Designing a minibinder against UPF0251 protein A2384_06180

The target is A2384_06180, a bacterial protein of the UPF0251 family. Its binding site is a largely hydrophobic surface of helices and a strand, bordered by loops and charged side chains.

Target sequence: MPRPRGLRRIRFSPSVTYYKPQGVPLCALKVVEITPEELEALRLKNVKDLSQTEAAKEMCTSQSTFQRILASAQKKIGTAIVEGCAIRIHDKRCACNQT

Starting binder, 94 residues: SNNSSSSSSEKSFEMFFILTTAAGSFFKKVAKSRGRPYSKEEIEELGAKVKEHLKRQTGVPDEDIDKFVAVFKEFLKNGLSTSELVSRLLRAIS

Predicted complex (target, then binder):
């Protein structure tokens, strides 16, 4: 079935992933939330090695929008790495994100 | 033979997140110790410690851990930006 118009196409479909550093209690961890769109941008650019133009086409979005999504993803994940945060992959549309 | 793993991107992300979160204390320590370059000996010693830690904690194959550790050593040596760190780690283990 086609996806609703106006949404970016995402072919990467994680089953749900939550990753945390071992040996650190969850209550002491900051959690960085990554959207499926951000993960897809990383997949197309950094795993599939598509150009930004090609990757934007794959996501059915503009190159400028793709660049913003990719930059957000890289900043969030890079921050999580150097600060030792947990990472959660979540879709804001599907989630009851109260915080 | 032709590539048959349509799930290879998913495994690469799973491996990436497993390794980066397991190594989080090492990345955090290095980020807090900025302003002092690491010697060649320190880089090799820290790399060996990260490798041993990841082998005990993750179950990721040694080959992929080695690729990850190579990027960690580059981070120690050159001080990669966060976006460059993410890009290099993903590419190394993809």
């Amino acid at each position: 079935m086609p996806r609703p118009r106006g949404l970016r196409r995402i072919r990467f479909s994680p089953s749900v992933t939550y990753y945390k550093p071992q040996g650190v209690p969850l209550c002491a961890l900051k959690v960085v939330e990554i959207t499926p769109e951000e993960l897809e941008a990383l997949r197309l650019k950094n795993v599939k090695d598509l150009s930004q133009t090609e990757a934007a086409k794959e996501m059915c979005t503009s190159q400028s929008t793709f660049q913003r999504i990719l930059a957000s993803a890289q900043k969030k994940i890079g921050t999580a790495i150097v600060e030792g945060c947990a990472i959660r992959i979540h879709d804001k549309r599907c989630a009851c994100n109260q915080t | 033979s032709n590539n048959s793993s349509s799930s290879s991107s998913e495994k690469s992300f799973e491996m990436f997140f497993i390794l980066t979160t397991a190594a989080g204390s090492f990345f955090k320590k290095v980020a807090k110790s900025r302003g002092r370059p690491y010697s060649k000996e320190e880089i090799e010693e820290l790399g060996a410690k990260v490798k041993e830690h990841l082998k005990r904690q993750t179950g990721v194959p040694d080959e992929d851990i080695d690729k990850f550790v190579a990027v960690f050593k580059e981070f120690l040596k050159n001080g990669l930006s966060t976006s460059e760190l993410v890009s290099r780690l993903l590419r190394a283990i993809s």

At the start, binder helix 1 lays Phe13, Phe16 and Phe17 against target residues including Phe12, Tyr19, Leu39 and Ile77, while helix 4 meets target Asn46, Asp49 and Ile77. All structures and changes in binding described here come from computation, and none has been measured. Each round mutates the baseline, the best design so far.

1. The T21M + T82Q variant is predicted to bind better and becomes the baseline. In helix 1, Met21 keeps threonine's contacts with target Tyr19, Lys20 and Pro21, gives up Ile87, and adds a backbone-to-backbone hydrogen bond with Gln22. In helix 4, the longer Gln82 still touches target Gly78 and now hydrogen-bonds to Thr79. Binder Glu10 also gains hydrogen bonds to target Ser15. Neither mutation can be credited alone.

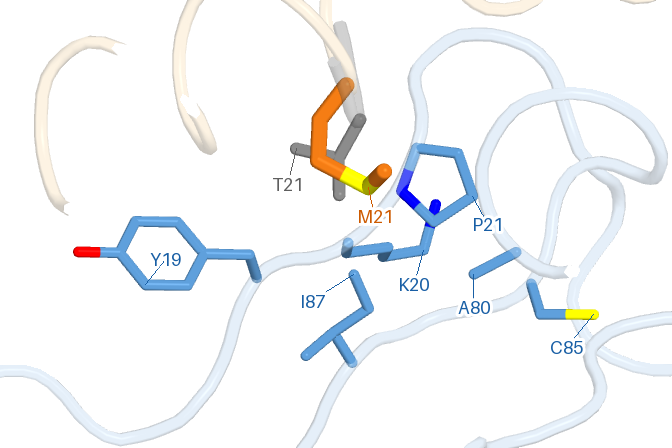
T21M beside target Tyr19, Lys20 and Pro21, with the old side chain gray, the new one orange and target residues blue. Each close-up shows one of several predicted models, with close polar atoms joined by dashes; the text goes by what most predictions agree on, which may be fewer bonds.

2. The F27V + K28M variant is expected to lose much of its affinity and is dropped. In helix 1, Val27 still touches target Ile81, and Met28 settles against target Glu83 and Gly84, where lysine only grazed the surface. Binder Glu10 leaves target Pro14. These contacts explain little, though losing the bulky ring may loosen local packing.

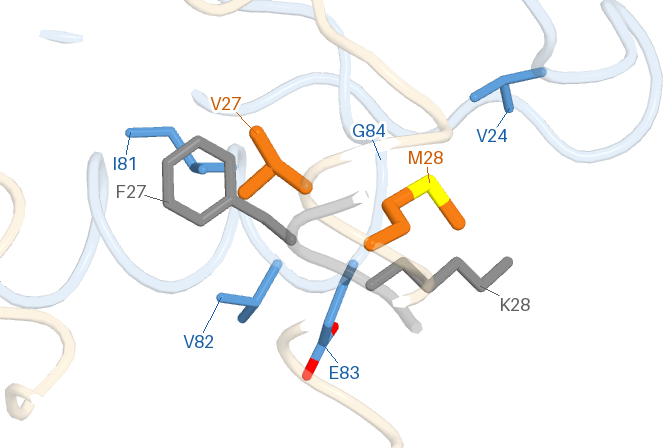
F27V and K28M near target Ile81, Val82, Glu83 and Gly84.

3. F17V leaves the binder far less sticky in the prediction. Phe17, in helix 1, lies against target Tyr19, Leu39, Ile77 and Ile87, whereas the valine variant has no reliable bound arrangement. A short, branched side chain probably cannot fill this hydrophobic pocket.

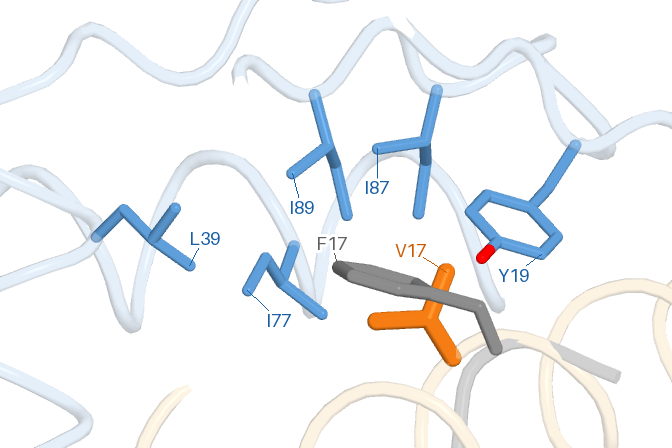
F17V among target Tyr19, Leu39, Ile77 and Ile87.

4. The M21V + H53Y variant is dropped, with much weaker predicted binding. Val21 reaches target Ile87 but lacks the backbone bond to Gln22. In helix 2, His53 hydrogen-bonds to that same target glutamine, which tyrosine hardly meets. Binder Glu10 also loses its bonds to target Ser15, so the combined polar losses may outweigh the added packing.

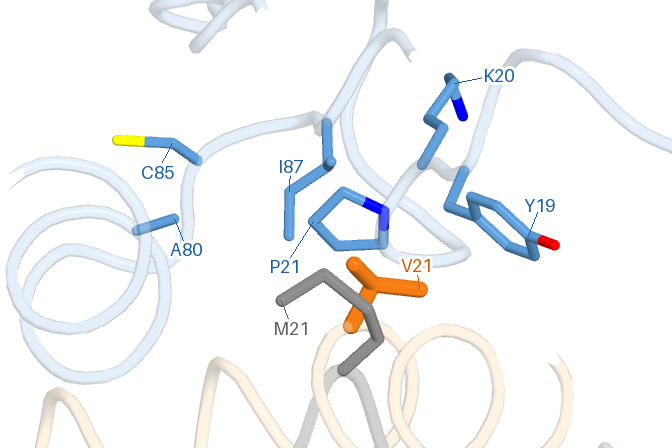
M21V beside target Tyr19, Lys20, Pro21 and Ile87.

5. The S9A + K28M variant is expected to match the baseline's affinity and is not adopted. Ala9, in helix 1, keeps serine's contact with target Arg43 but not with Phe12, and Met28 again lies on target Glu83 and Gly84. Its tolerance here points to F27V as the likelier cause of the loss in round 2.

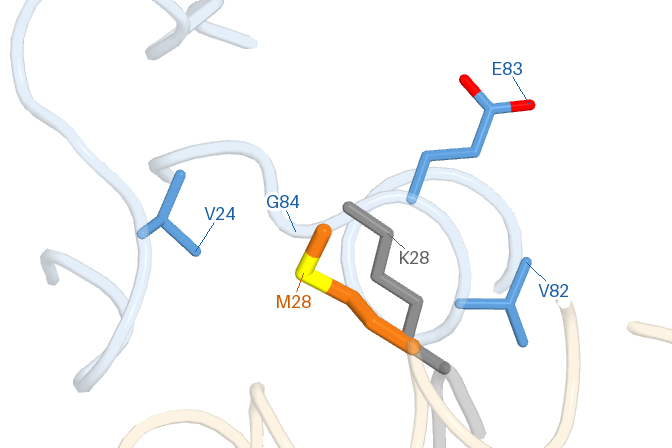
K28M near target Val82, Glu83 and Gly84.

6. A22S makes the modelled binder no more or less sticky, so alanine stays. At this helix 1 position, serine turns a glancing contact with target Gln22 into a hydrogen bond, while binder Glu10 slips off target Pro14. The new bond may only repay the cost of displacing water.

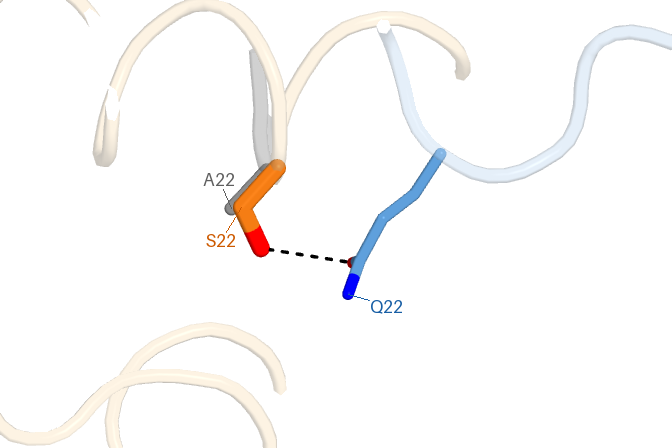
A22S beside target Gln22.

7. The E14H variant is kept, as it is predicted to bind better. Glu14, in helix 1, only brushes target Val16 and Tyr19. Histidine both rests against Tyr19 and hydrogen-bonds to it, and binder Ile18 regains contact with that tyrosine. A polar ring plausibly suits a partner that offers both an aromatic face and a hydroxyl.

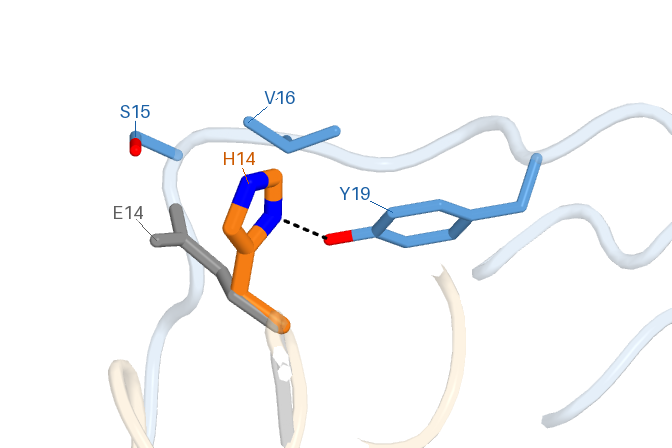
E14H near target Ser15, Val16 and Tyr19.

8. The F13M + M21V variant holds the baseline's computed affinity and is not carried forward. Met13 preserves phenylalanine's contacts with target Phe12, Leu39, Leu42, Arg43 and Val47, suggesting that a long hydrophobic chain can replace the ring. Val21 again lacks the backbone bond to target Gln22, although a new hydrogen bond from binder Ser9 to target Arg43 may compensate.

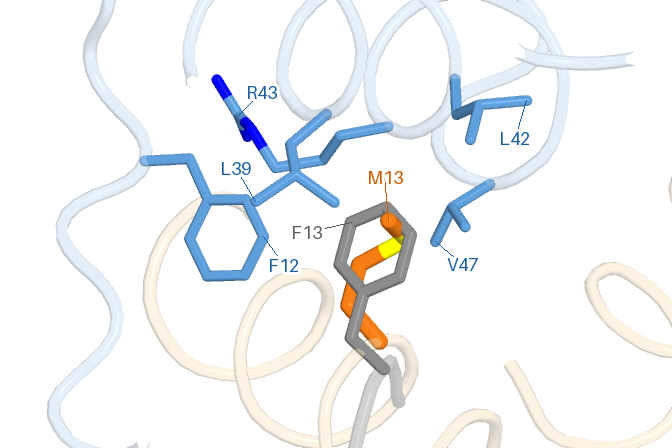
F13M among target Phe12, Leu39, Leu42, Arg43 and Val47.

9. K28T + V86K sharply weakens the binder's predicted grip, and no dependable complex emerges. In the baseline, Lys28 scarcely reaches target Val82 and Glu83, while Val86 in helix 4 sits on target Ile77. Burying a charge against that isoleucine is the likelier problem, though the mutations are not separated.

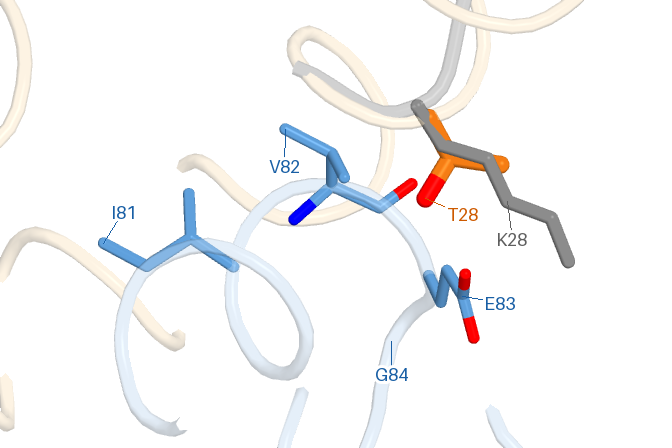
K28T near target Val82 and Glu83, with the variant superimposed on the baseline's pose.

10. The G24L + A31V variant is rejected, with far poorer predicted binding. In helix 1, Gly24 only skims target Ile81, whereas leucine presses on Pro21, Ile81 and Gly84. Val31 touches target Val82 as alanine does. However, binder Met21, Glu10 and Phe13 lose interactions with target Gln22, the Ser15 backbone and Val47, respectively, suggesting that the added bulk shifts the helix.

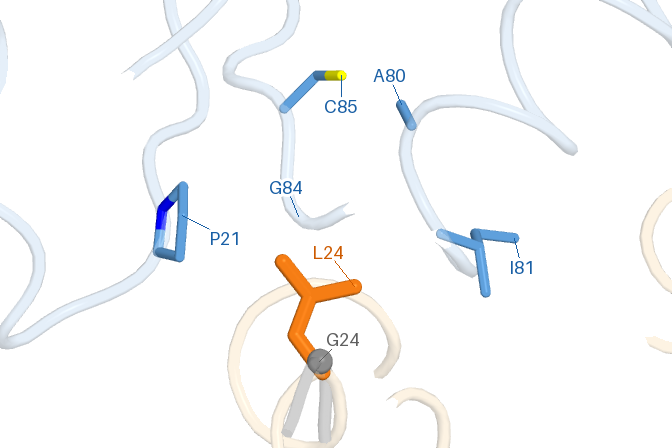
G24L beside target Pro21, Ile81 and Gly84.

11. The F13L + F17R variant is expected to suffer a large loss of affinity. Both phenylalanines occupy the hydrophobic centre of the site, and the variant cannot be placed on the target with confidence. Together with round 3, this suggests that position 17 needs nonpolar bulk, although Leu13 may contribute to the loss.

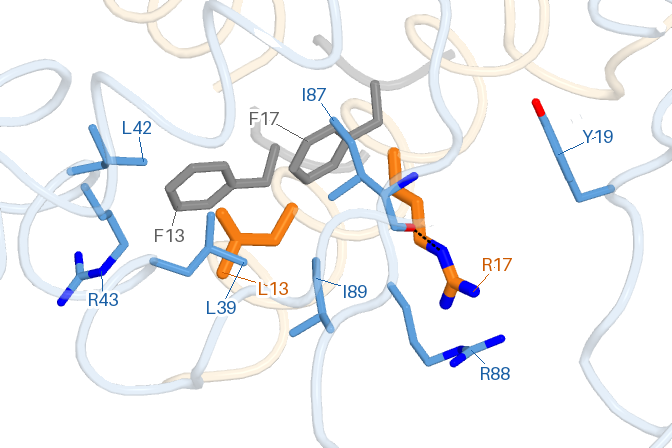
F13L and F17R among target Tyr19, Leu39, Leu42 and Ile87.

12. The N2G + M21F variant is set aside, as it is predicted to bind worse. Position 2, in the binder's N-terminal loop, makes no lasting contact either way. Phe21 adds packing with target Ile87, but both its backbone and binder His53 lose their hydrogen bonds to target Gln22. The rigid ring may fit this target loop less well than flexible methionine.

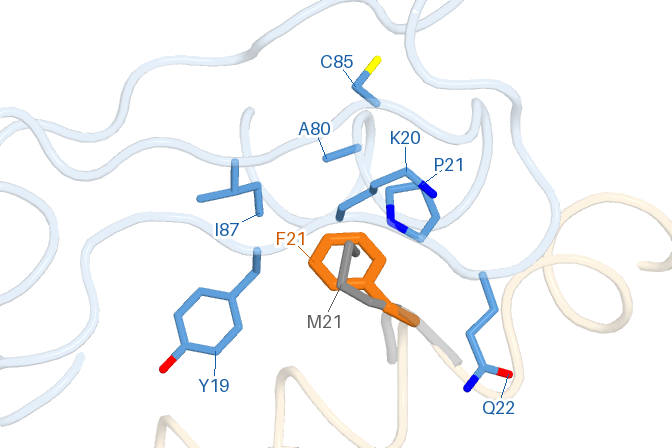
M21F near target Tyr19, Pro21, Gln22 and Ile87.

13. The N2H variant is expected to keep the baseline's affinity and is not adopted. Neither asparagine nor histidine engages the target consistently, which probably explains why the exchange makes no difference.

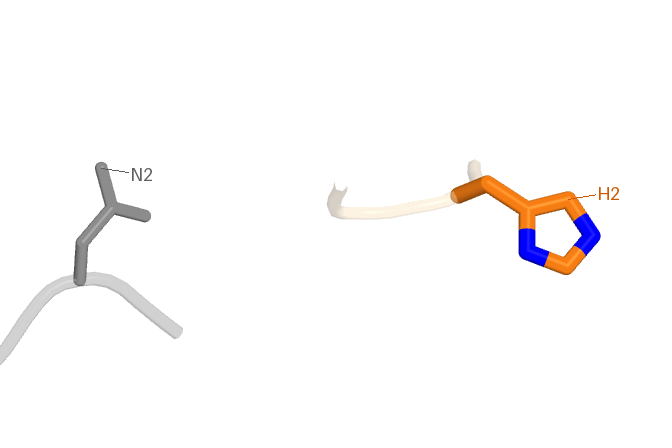
N2H, with the baseline superimposed on the new pose and no target residue near enough to draw.

14. S1H + T20F renders the binder much less sticky in the model. The terminal residue has no stable contact before or after, and Phe20 in helix 1 touches target Ile81 just as threonine does. The contacts do not account for the loss, although the ring may be too large for the space.

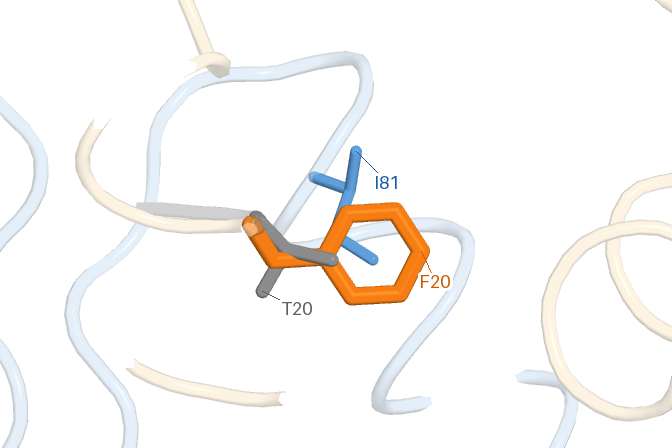
T20F beside target Ile81.

15. The F13V + M21L variant is dropped for weaker predicted binding. Val13 retains target Phe12 and Arg43 but no longer reaches Leu39, Leu42 or Val47. Leu21 keeps methionine's packing without the backbone bond to target Gln22. Since round 8 loses that bond at no net cost, the underfilled pocket at position 13 is the likelier cause.

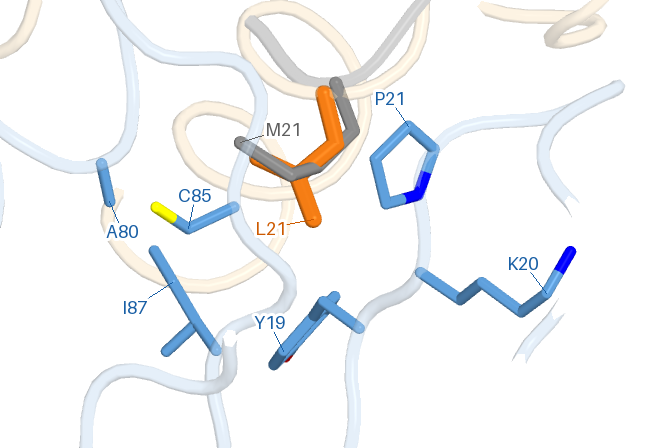
M21L beside target Tyr19, Lys20 and Pro21.

16. The F13Y + R91Q variant is computed to lose a great deal of affinity. Of phenylalanine's target partners, Tyr13 keeps only Leu39, perhaps because its hydroxyl is poorly suited to the nonpolar pocket. In helix 4, Gln91 trades arginine's salt bridge with target Asp49 for a faint contact with Asn46. Either change could be responsible.

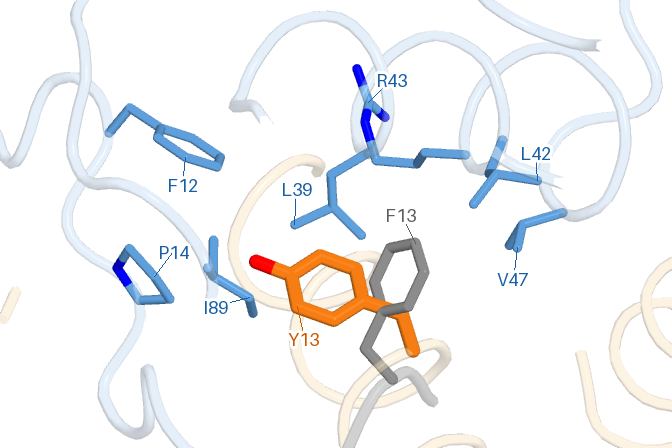
F13Y among target Phe12, Leu39, Leu42 and Val47.

17. S12L + F27I loosens the binder's predicted hold. In helix 1, Leu12 lies against target Val47, which serine hardly reaches, but binder Ser94 loses its own contact there. Ile27 still meets target Ile81. As in round 2, a smaller residue at position 27 accompanies a loss, hinting that the ring matters, though neither round isolates it.

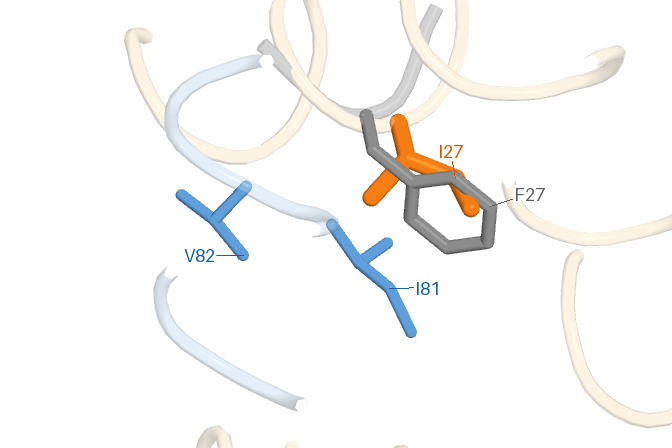
F27I beside target Ile81 and Val82.

18. The E10Y variant is discarded, with binding predicted to weaken. Glu10, in helix 1, touches target Phe12 and Pro14 and hydrogen-bonds to the side chain and backbone of Ser15. Tyrosine keeps only the Phe12 contact, and binder Phe13 leaves target Val47. The carboxylate appears better matched to the hydrogen-bond donors of this loop.

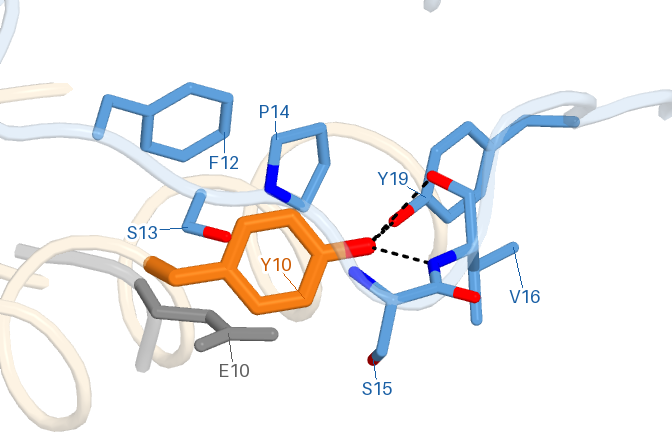
E10Y near target Phe12, Pro14 and Ser15.

19. The S6L + S9D variant is predicted to gain affinity and becomes the baseline. Ser9 touches only target Arg43, whereas Asp9 forms salt bridges with Arg43 and Lys48 and also meets Phe12 and Val47. In the N-terminal loop, Leu6 loses serine's marginal contact with target Arg11 and Phe12. Charge pairing is a plausible explanation, but neither mutation is tested alone.

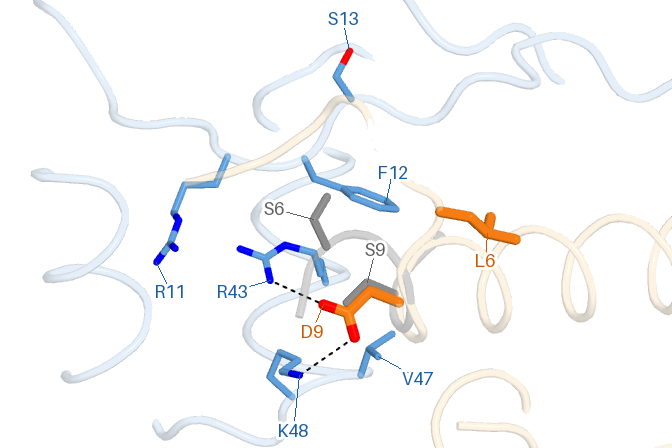
S6L and S9D near target Phe12, Arg43, Val47 and Lys48.

The best design is that of round 19, which carries S6L + S9D + E14H + T21M + T82Q. It is predicted to bind far better than the start, and its interface is modelled with confidence.

Final sequence: SNNSSLSSDEKSFHMFFILTMAAGSFFKKVAKSRGRPYSKEEIEELGAKVKEHLKRQTGVPDEDIDKFVAVFKEFLKNGLSQSELVSRLLRAIS

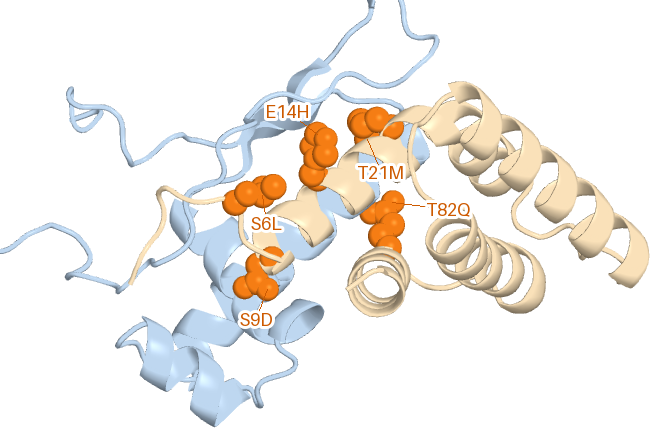
The final complex, with the target pale blue, the binder pale orange and side chains that differ from the start as orange spheres.

The predictions favor a hydrophobic core on binder helix 1. Phe17 fills the pocket at target Tyr19, Ile77 and Ile87, and position 13 needs a long nonpolar side chain, phenylalanine or apparently methionine, to reach target Leu39, Leu42 and Val47. Paired mutations also support keeping binder Phe27 against target Ile81 and binder Val86 against target Ile77.

Around that core, they favor matched polar partners. Binder Asp9 faces target Arg43 and Lys48, and binder Arg91 faces target Asp49. Binder Glu10, His14 and Gln82 hydrogen-bond to target Ser15, Tyr19 and Thr79, respectively, while binder His53 and the backbone of flexible Met21 hold target Gln22.

They disfavor short side chains at binder positions 13 and 17 and, less certainly, polar or charged groups in the core and extra bulk at positions 20 and 24. Added contact alone does not ensure better predicted binding, especially when it costs existing hydrogen bonds.